Substitutions in a minibinder against a Gemmiger Crp/Fnr family regulator

The target is a Crp/Fnr family transcriptional regulator from Gemmiger.

Target sequence: MTQEMDLFVNVYHLKNPELLQKLTDLVQVRRFPRGKVILHSGEQQTQVMLLLEGIVRGYFLDLDGSEHTDCFCIRRGDPAMPPCGLEDPSPINLSTLSDCVMAVLPIPETMQLVQQYPELFNLYSTLMTESMRLHNRIKNTLCNYSAKEKFDWFLQQYPGLIFDINNRYIASFLNMTPETLSRMKSALRRTRSL

Starting binder sequence: SQEKLIELIEKDPDLAFQYAEKLIIEVAGKSTDKTKEEMDSLFKQIKKTYKKFSKLSMKLSKEHIQWLKENGLYGGDDDNN

Here is the predicted structure of the unmutated complex.
């Protein structure tokens, strides 16, 4: 089974043979090297990008030029896409933090299939709902949690990520200094070294 | 419904997120056994709702960061305070 068929069948649980054939005809599997900006802030989206492998970061610049990490995409089947409508310009930059493999579909043709196939409509709606829940949970965590609580939440939300990427991205995401994050990582290693 | 969402966003952002989530789930749950016209209508409703939610979510994130900076809390460590 190809990576894209495994995504559609085993991750998204799509079953309609006609839909699966149309998706297979549209999809391209693309590789992106580590450190690539795959979508720039203000850029019009043209493709649905669904993660097969790797790590993607969403980020934006504040008025003073400082960078803020908005989100991470780390799981097979996660949309490597900004938190906005498919027809809207991206409010953030997306970049790869590792070599990535993605299933890529053109937006206009995909949107037509969403309107024609209830199964794909339901998947689209589910992914939108999951995006809303994630961003609401991120906001609540950042606004209401202590540094220790944010760190513990991060470990739960993104299993394993703490050791896979540079501290600066995680510190930016959690609104803490890299030194504070480093201290918490060191404490974590001492308690979980076995 | 959209007008109510806009009013709610301004008064209680957390409740606005819950309301937007409920609208999308309700619309998604109605998609089985639909005509093409009904599907088109539901699709437009989901796009409108998500567009408003996304704009609110980005606005609130930026406002929170700005508030942290204005109050000397950006990049702060609660354990050091």
């Amino acid at each position: 089974m190809t990576q894209e068929m495994d995504l559609f069948v085993n991750v998204y649980h799509l079953k309609n043979p006609e839909l699966l054939q149309k998706l297979t005809d549209l999809v391209q599997v693309r590789r992106f090297p580590r450190g690539k900006v795959i979508l720039h802030s203000g850029e019009q989206q043209t493709q649905v990008m669904l993660l097969l492998e790797g790590i993607v970061r969403g980020y934006f610049l504040d008025l003073d030029g400082s960078e803020h990490t908005d989100c991470f995409c780390i799981r097979r089947g996660d949309p490597a896409m900004p938190p906005c409508g498919l027809e809207d310009p991206s409010p953030i930059n997306l970049s790869t933090l590792s070599d990535c493999v993605m299933a890529v579909l053109p937006i206009p043709e995909t949107m037509q299939l969403v309107q024609q196939y209830p199964e794909l409509f339901n998947l689209y709606s589910t992914l939108m709902t999951e995006s809303m829940r994630l961003h609401n949970r991120i906001k609540n965590t950042l606004c209401n949690y202590s540094a220790k609580e944010k760190f513990d939440w991060f470990l739960q939300q993104y299993p394993g990520l703490i050791f896979d990427i540079n501290n600066r991205y995680i510190a930016s995401f959690l609104n803490m200094t890299p030194e504070t994050l480093s201290r918490m990582k060191s404490a974590l290693r001492r308690t979980r070294s076995l | 419904s959209q007008e109510k969402l806009i009013e709610l966003i301004e008064k209680d952002p957390d409740l606005a997120f819950q309301y937007a989530e409920k609208l999308i789930i309700e619309v998604a749950g109605k998609s089985t056994d639909k005509t093409k016209e009904e599907m088109d209508s539901l699709f437009k409703q989901i796009k409108k709702t998500y567009k408003k939610f996304s704009k609110l979510s980005m606005k609130l994130s930026k406002e929170h960061i700005q508030w942290l900076k204005e109050n000397g809390l950006y990049g702060g460590d609660d354990d050091n305070n």

The structures and outcomes here are computed rather than measured, so every effect on binding is a prediction.

1. What does I25K do in the binder's first helix, where isoleucine rests against target T129? The mutant ranks about level with the starting design, which remains our baseline, the best design so far. The lysine sits near the like charge of target R133, and binder E21 loses its packing against that arginine. The position seems tolerant enough to absorb both changes.

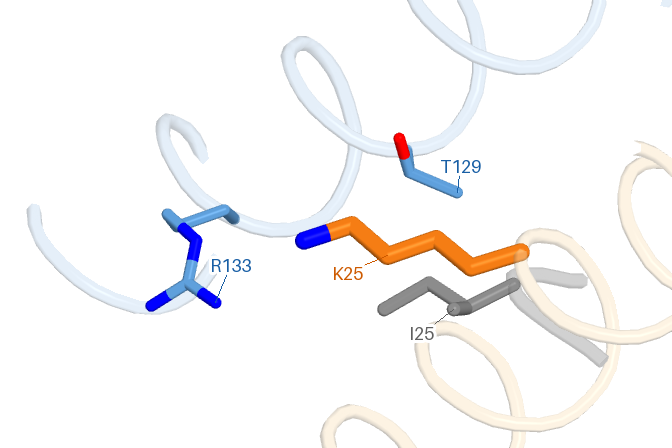
I25K beside target T129 and R133, with the old side chain in gray, the new one in orange and target residues in blue. Here and below, any dashes link polar atoms that lie close in one sampled model; a bond that most other predictions lack is treated as absent in the text.

2. Binder M39, in the second helix, lies against the ring of target F121, so how does M39E fare? It ranks worse and is set aside. The glutamate cannot be placed reliably in the model. A charged group is probably a poor substitute for methionine against this nonpolar surface.

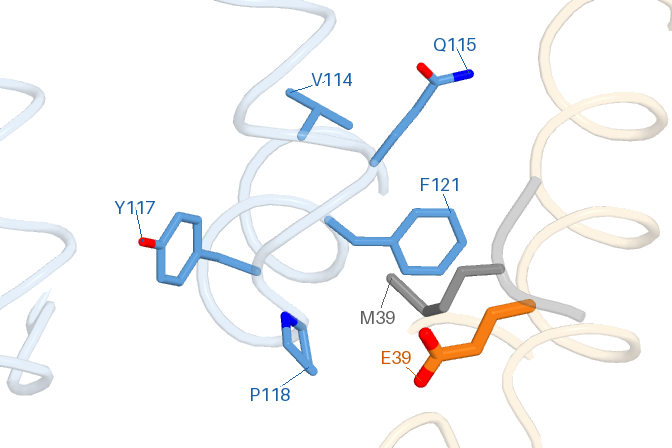
M39E with target V114, Q115, Y117, P118 and F121.

3. What follows from K51L, at a second-helix lysine that leans on target loop residue D88 and forms a salt bridge with it? The result ranks worse, so K51 stays. Leucine still touches D88 but cannot pair with its charge, which likely explains the drop. Contacts also lapse elsewhere, including the hydrogen bond from binder D78 to the backbone of target A147.

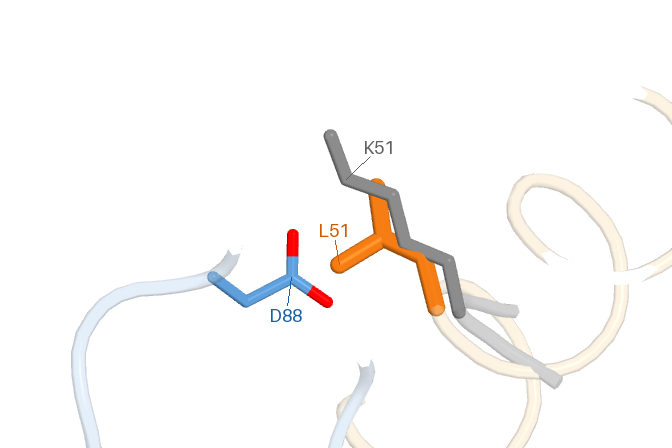
K51L next to target D88.

4. Back at binder M39 and its partner, target F121, what about M39V? The ranking is essentially unchanged, and the baseline keeps methionine. Valine meets target F121 and Q115, although binder L42 loses touch with F121. Taken with M39E, this suggests that nonpolar character matters more here than length.

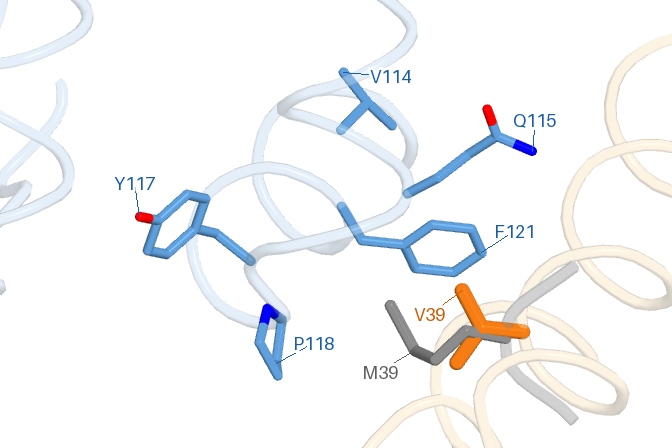
M39V with target V114, Q115, Y117, P118 and F121.

5. Late in the second helix, binder K69 forms salt bridges with target D62 and D64 and a hydrogen bond with target S66. Where does K69E land? It ranks worse than the baseline and is dropped. The glutamate's placement is uncertain, but an acid would be expected to repel the aspartates that lysine attracts.

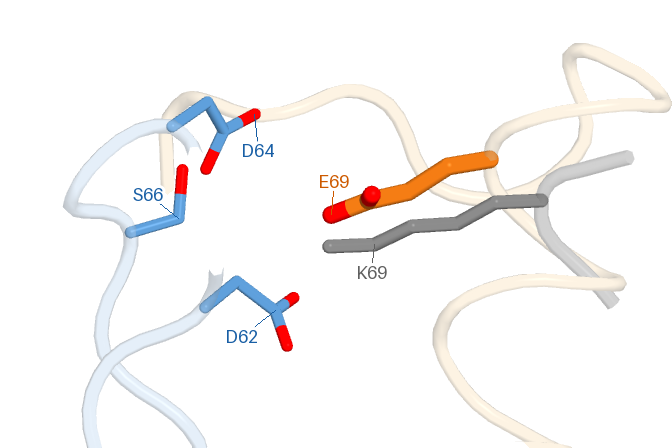
K69E near target D62, D64 and S66.

6. And K69D, which puts a shorter acid in place of the same bridging lysine? This mutant also ranks worse, and the lysine is retained. Aspartate makes no lasting contact with the target, while binder L68 gains one with target N175 and some others fall away. Both acids give up the salt bridges, so this patch appears to favor a positive charge.

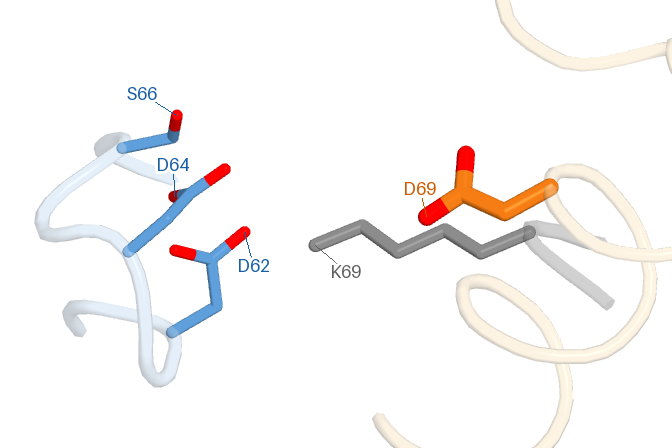
K69D near target D62, D64 and S66.

7. Binder Y50, midway along the second helix, contacts the target's P83, C84 and G85 loop as well as M128, S131 and M132, and hydrogen-bonds to S131. What comes of Y50K? It ranks far worse, leaving the baseline as it is. The model offers no trustworthy position for the lysine. Presumably a thin, charged chain cannot replace a broad ring between a loop and a methionine-rich surface.

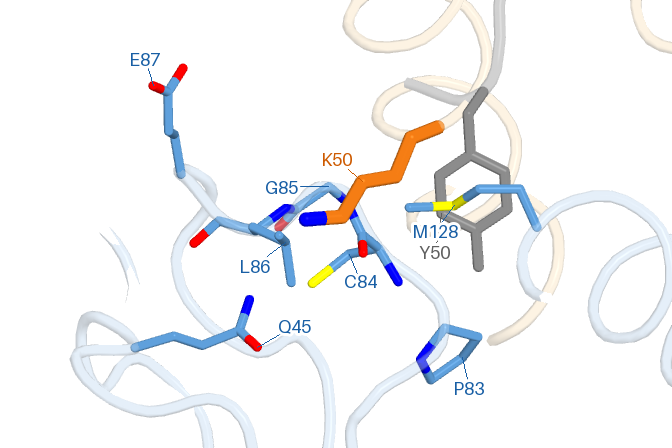
Y50K overlaid on the baseline pose, with target residues including P83, C84, G85 and M128.

8. How does the design respond to S31F, at a binder loop serine that touches target F121 and hydrogen-bonds to target N122? Its rank hardly moves, and the substitution is not adopted. Phenylalanine lies against target P118 and F121, but the hydrogen bond is gone, and binder I25, L42 and I46 lose contacts. The gains and losses may simply cancel.

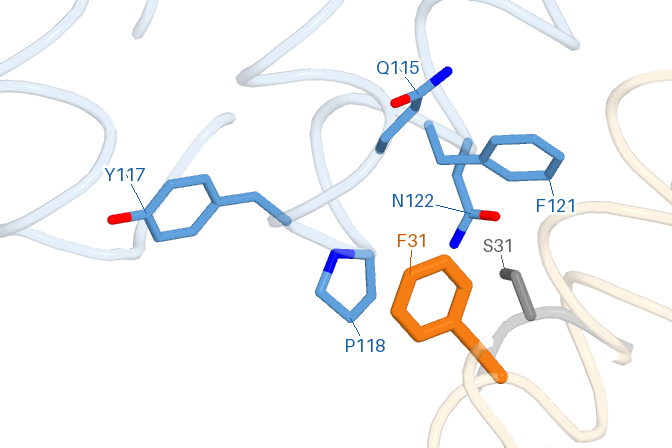
S31F with target Q115, Y117, P118, F121 and N122.

9. What if I25V shortens the binder isoleucine that meets target T129? The mutant ranks about the same, so I25 remains. Valine only grazes T129, while binder S57 and S61 gain hydrogen bonds to target K139. Since neither lysine nor valine shifts the ranking, the packing at position 25 probably contributes little.

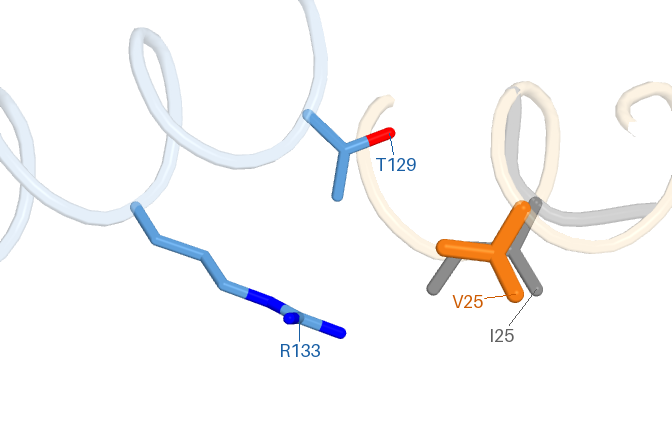
I25V beside target T129 and R133.

10. Binder S54, in the second helix, hydrogen-bonds to the backbone of target P83 and sits against C84. What is the effect of S54E? The design ranks far worse, and serine stays. No dependable arrangement emerges for the glutamate. It is likely too large for this close approach to the target loop, and its carboxylate cannot donate a hydrogen bond as a hydroxyl can.

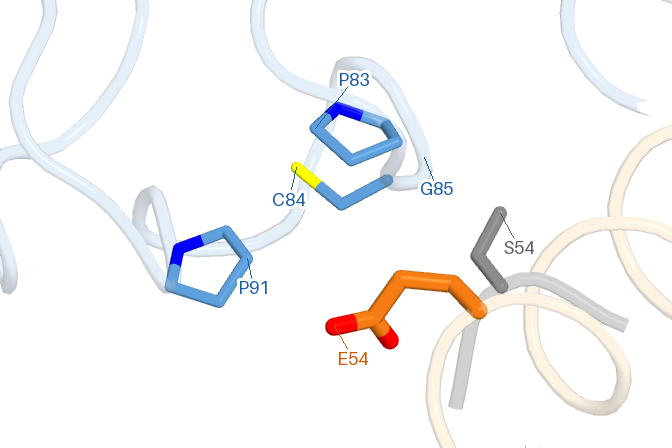
S54E with target P83, C84, G85 and P91.

11. Binder F43, also in the second helix, nestles among target M111, V114, Q115, F121 and Y124. What happens with F43W? It ranks better and becomes the baseline. Tryptophan keeps the same partners, and its larger ring plausibly fills this mostly nonpolar site more completely. Elsewhere, binder I24 and I46 now reach target M128. Some contacts are lost, including the hydrogen bond from binder Y50 to target S131, which suggests that this bond is dispensable.

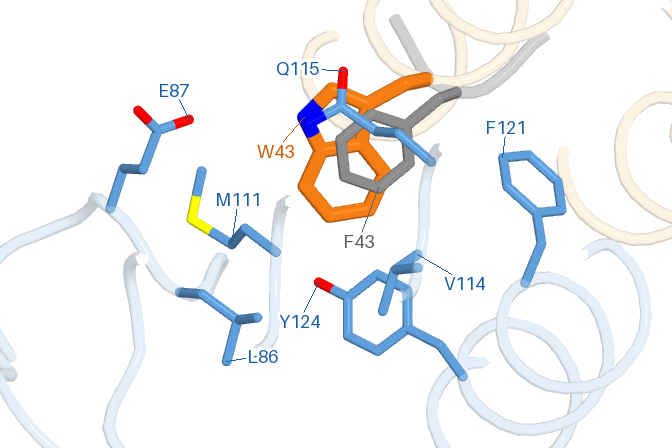
F43W among target residues including M111, V114, Q115, F121 and Y124.

12. With W43 in place, what does L42I do to the neighboring binder leucine, which touches target F121? This mutant ranks far worse and is discarded. Isoleucine still meets F121, but binder I24 parts from target M128 and binder Y50 from target P83, while binder S61 gains a hydrogen bond to target K139. Branching nearer the backbone may disturb how the helix sits, though the contacts do not explain so large a drop.

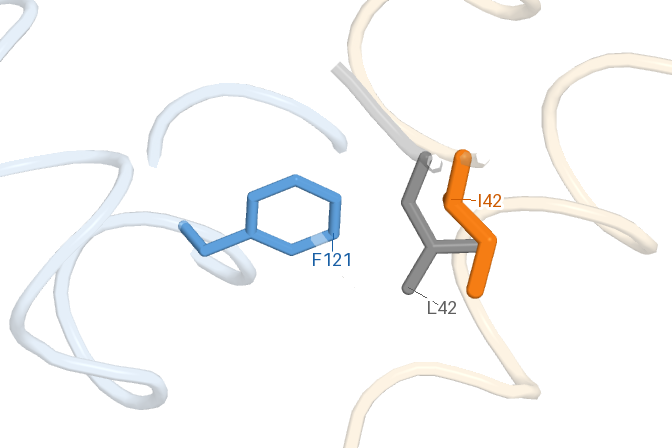
L42I next to target F121.

13. Binder Y19, in the first helix, has no consistent contact with the target, so what should we expect of Y19F? It ranks worse, and tyrosine is kept. Phenylalanine likewise finds no regular partner, and binder I24 loses its contact with target M128. The hydroxyl might matter within the binder itself, but the interface gives no clear reason.

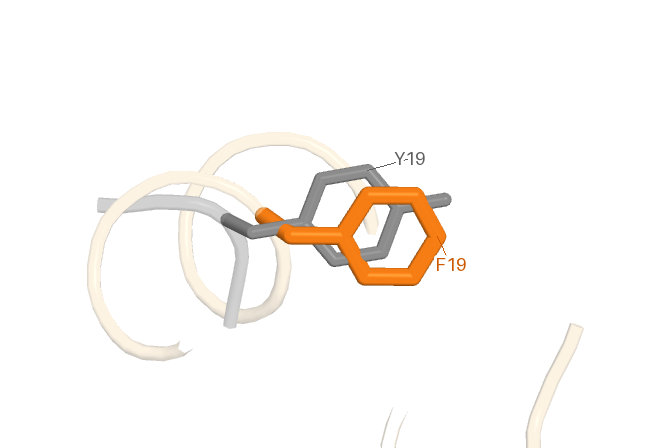
Y19F on the binder, with no target residue near enough to be drawn.

14. And what of P13E, at a first-helix proline that also lacks a regular target partner? The mutant ranks far better and takes over as the baseline, carrying W43 with it. Glutamate lies against target T129 and forms a salt bridge with target R133, and the binder's pose shifts. Binder Q2, L5 and I9 now reach target N140, N136 and M132, respectively. Meanwhile binder E21 gives up its bridge to R133, and binder F17 and I24 leave target N136 and M128. Removing proline may let the helix form more regularly while the new charge anchors it, but this one substitution cannot separate those effects.

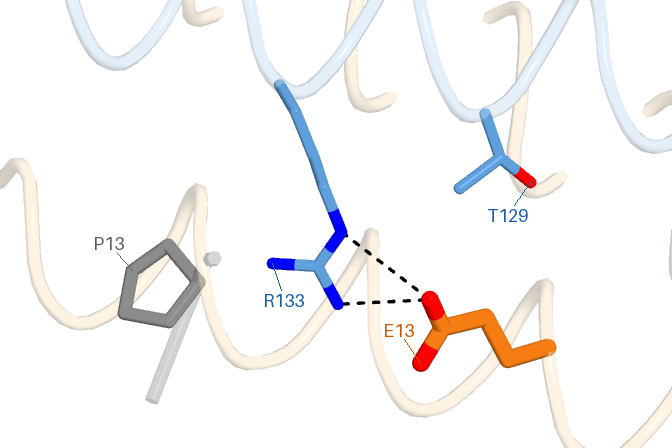
P13E with target T129 and R133, the earlier binder overlaid on the mutant's pose.

15. Binder H64, in the second helix, hydrogen-bonds to the backbone of target L142 and rests against C143. How does H64N compare? It ranks far worse, so histidine stays. Where the asparagine would sit is unclear. Although it can form hydrogen bonds, it may be too short to reach that backbone, and it has no ring to lay against C143.

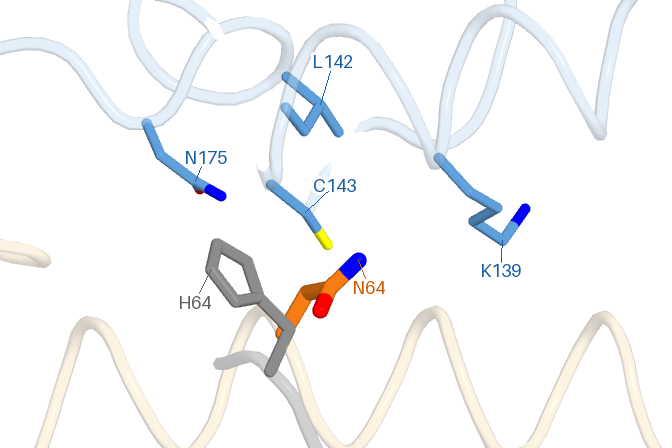
H64N overlaid on the baseline pose, with target K139, L142, C143 and N175.

The best design overall is P13E+F43W, which ranks far better than the start and has a confidently predicted interface.

Final binder sequence: SQEKLIELIEKDEDLAFQYAEKLIIEVAGKSTDKTKEEMDSLWKQIKKTYKKFSKLSMKLSKEHIQWLKENGLYGGDDDNN

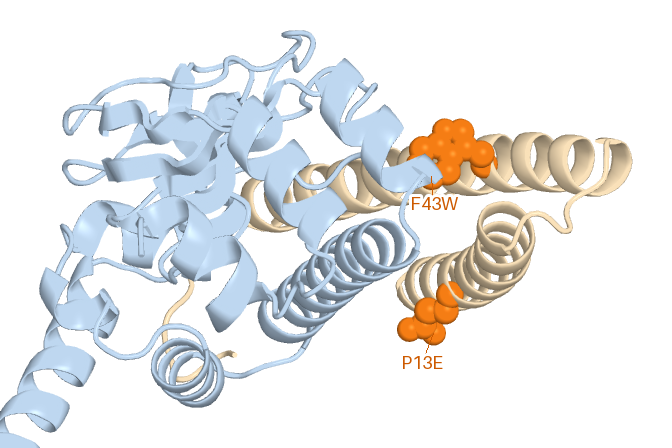
The whole final complex, with the target in pale blue, the binder in pale orange and the side chains of P13E+F43W as orange spheres.

What, then, does this target want from a binder? Along the binder's second helix, the predictions favor large aromatic side chains: tryptophan at 43 for the site around target F121 and Y124, and tyrosine at 50 against target M128 and M132. They favor a small hydrogen-bond donor, serine, at 54 beside target P83, and histidine at 64 beside target L142 and C143. Lysines at 51 and 69 complement target D88 and the D62 and D64 patch. In the first helix, the preference is for glutamate over proline at 13, paired with target R133. In that pose binder Q2, L5 and I9 follow the same target helix, while binder A16, Y19, A20 and L23 gather around target F121.

The predictions disfavor lysine at binder position 50, glutamate at 54, asparagine at 64, leucine at 51 and either acid at 69. In the earlier pose, positions 25 and 31 tolerate the substitutions tried, and 39 accepts valine but not glutamate, though none is tested again after the shift. Even conservative changes call for care, since L42I and Y19F both lower the predicted ranking without an obvious cause at the interface.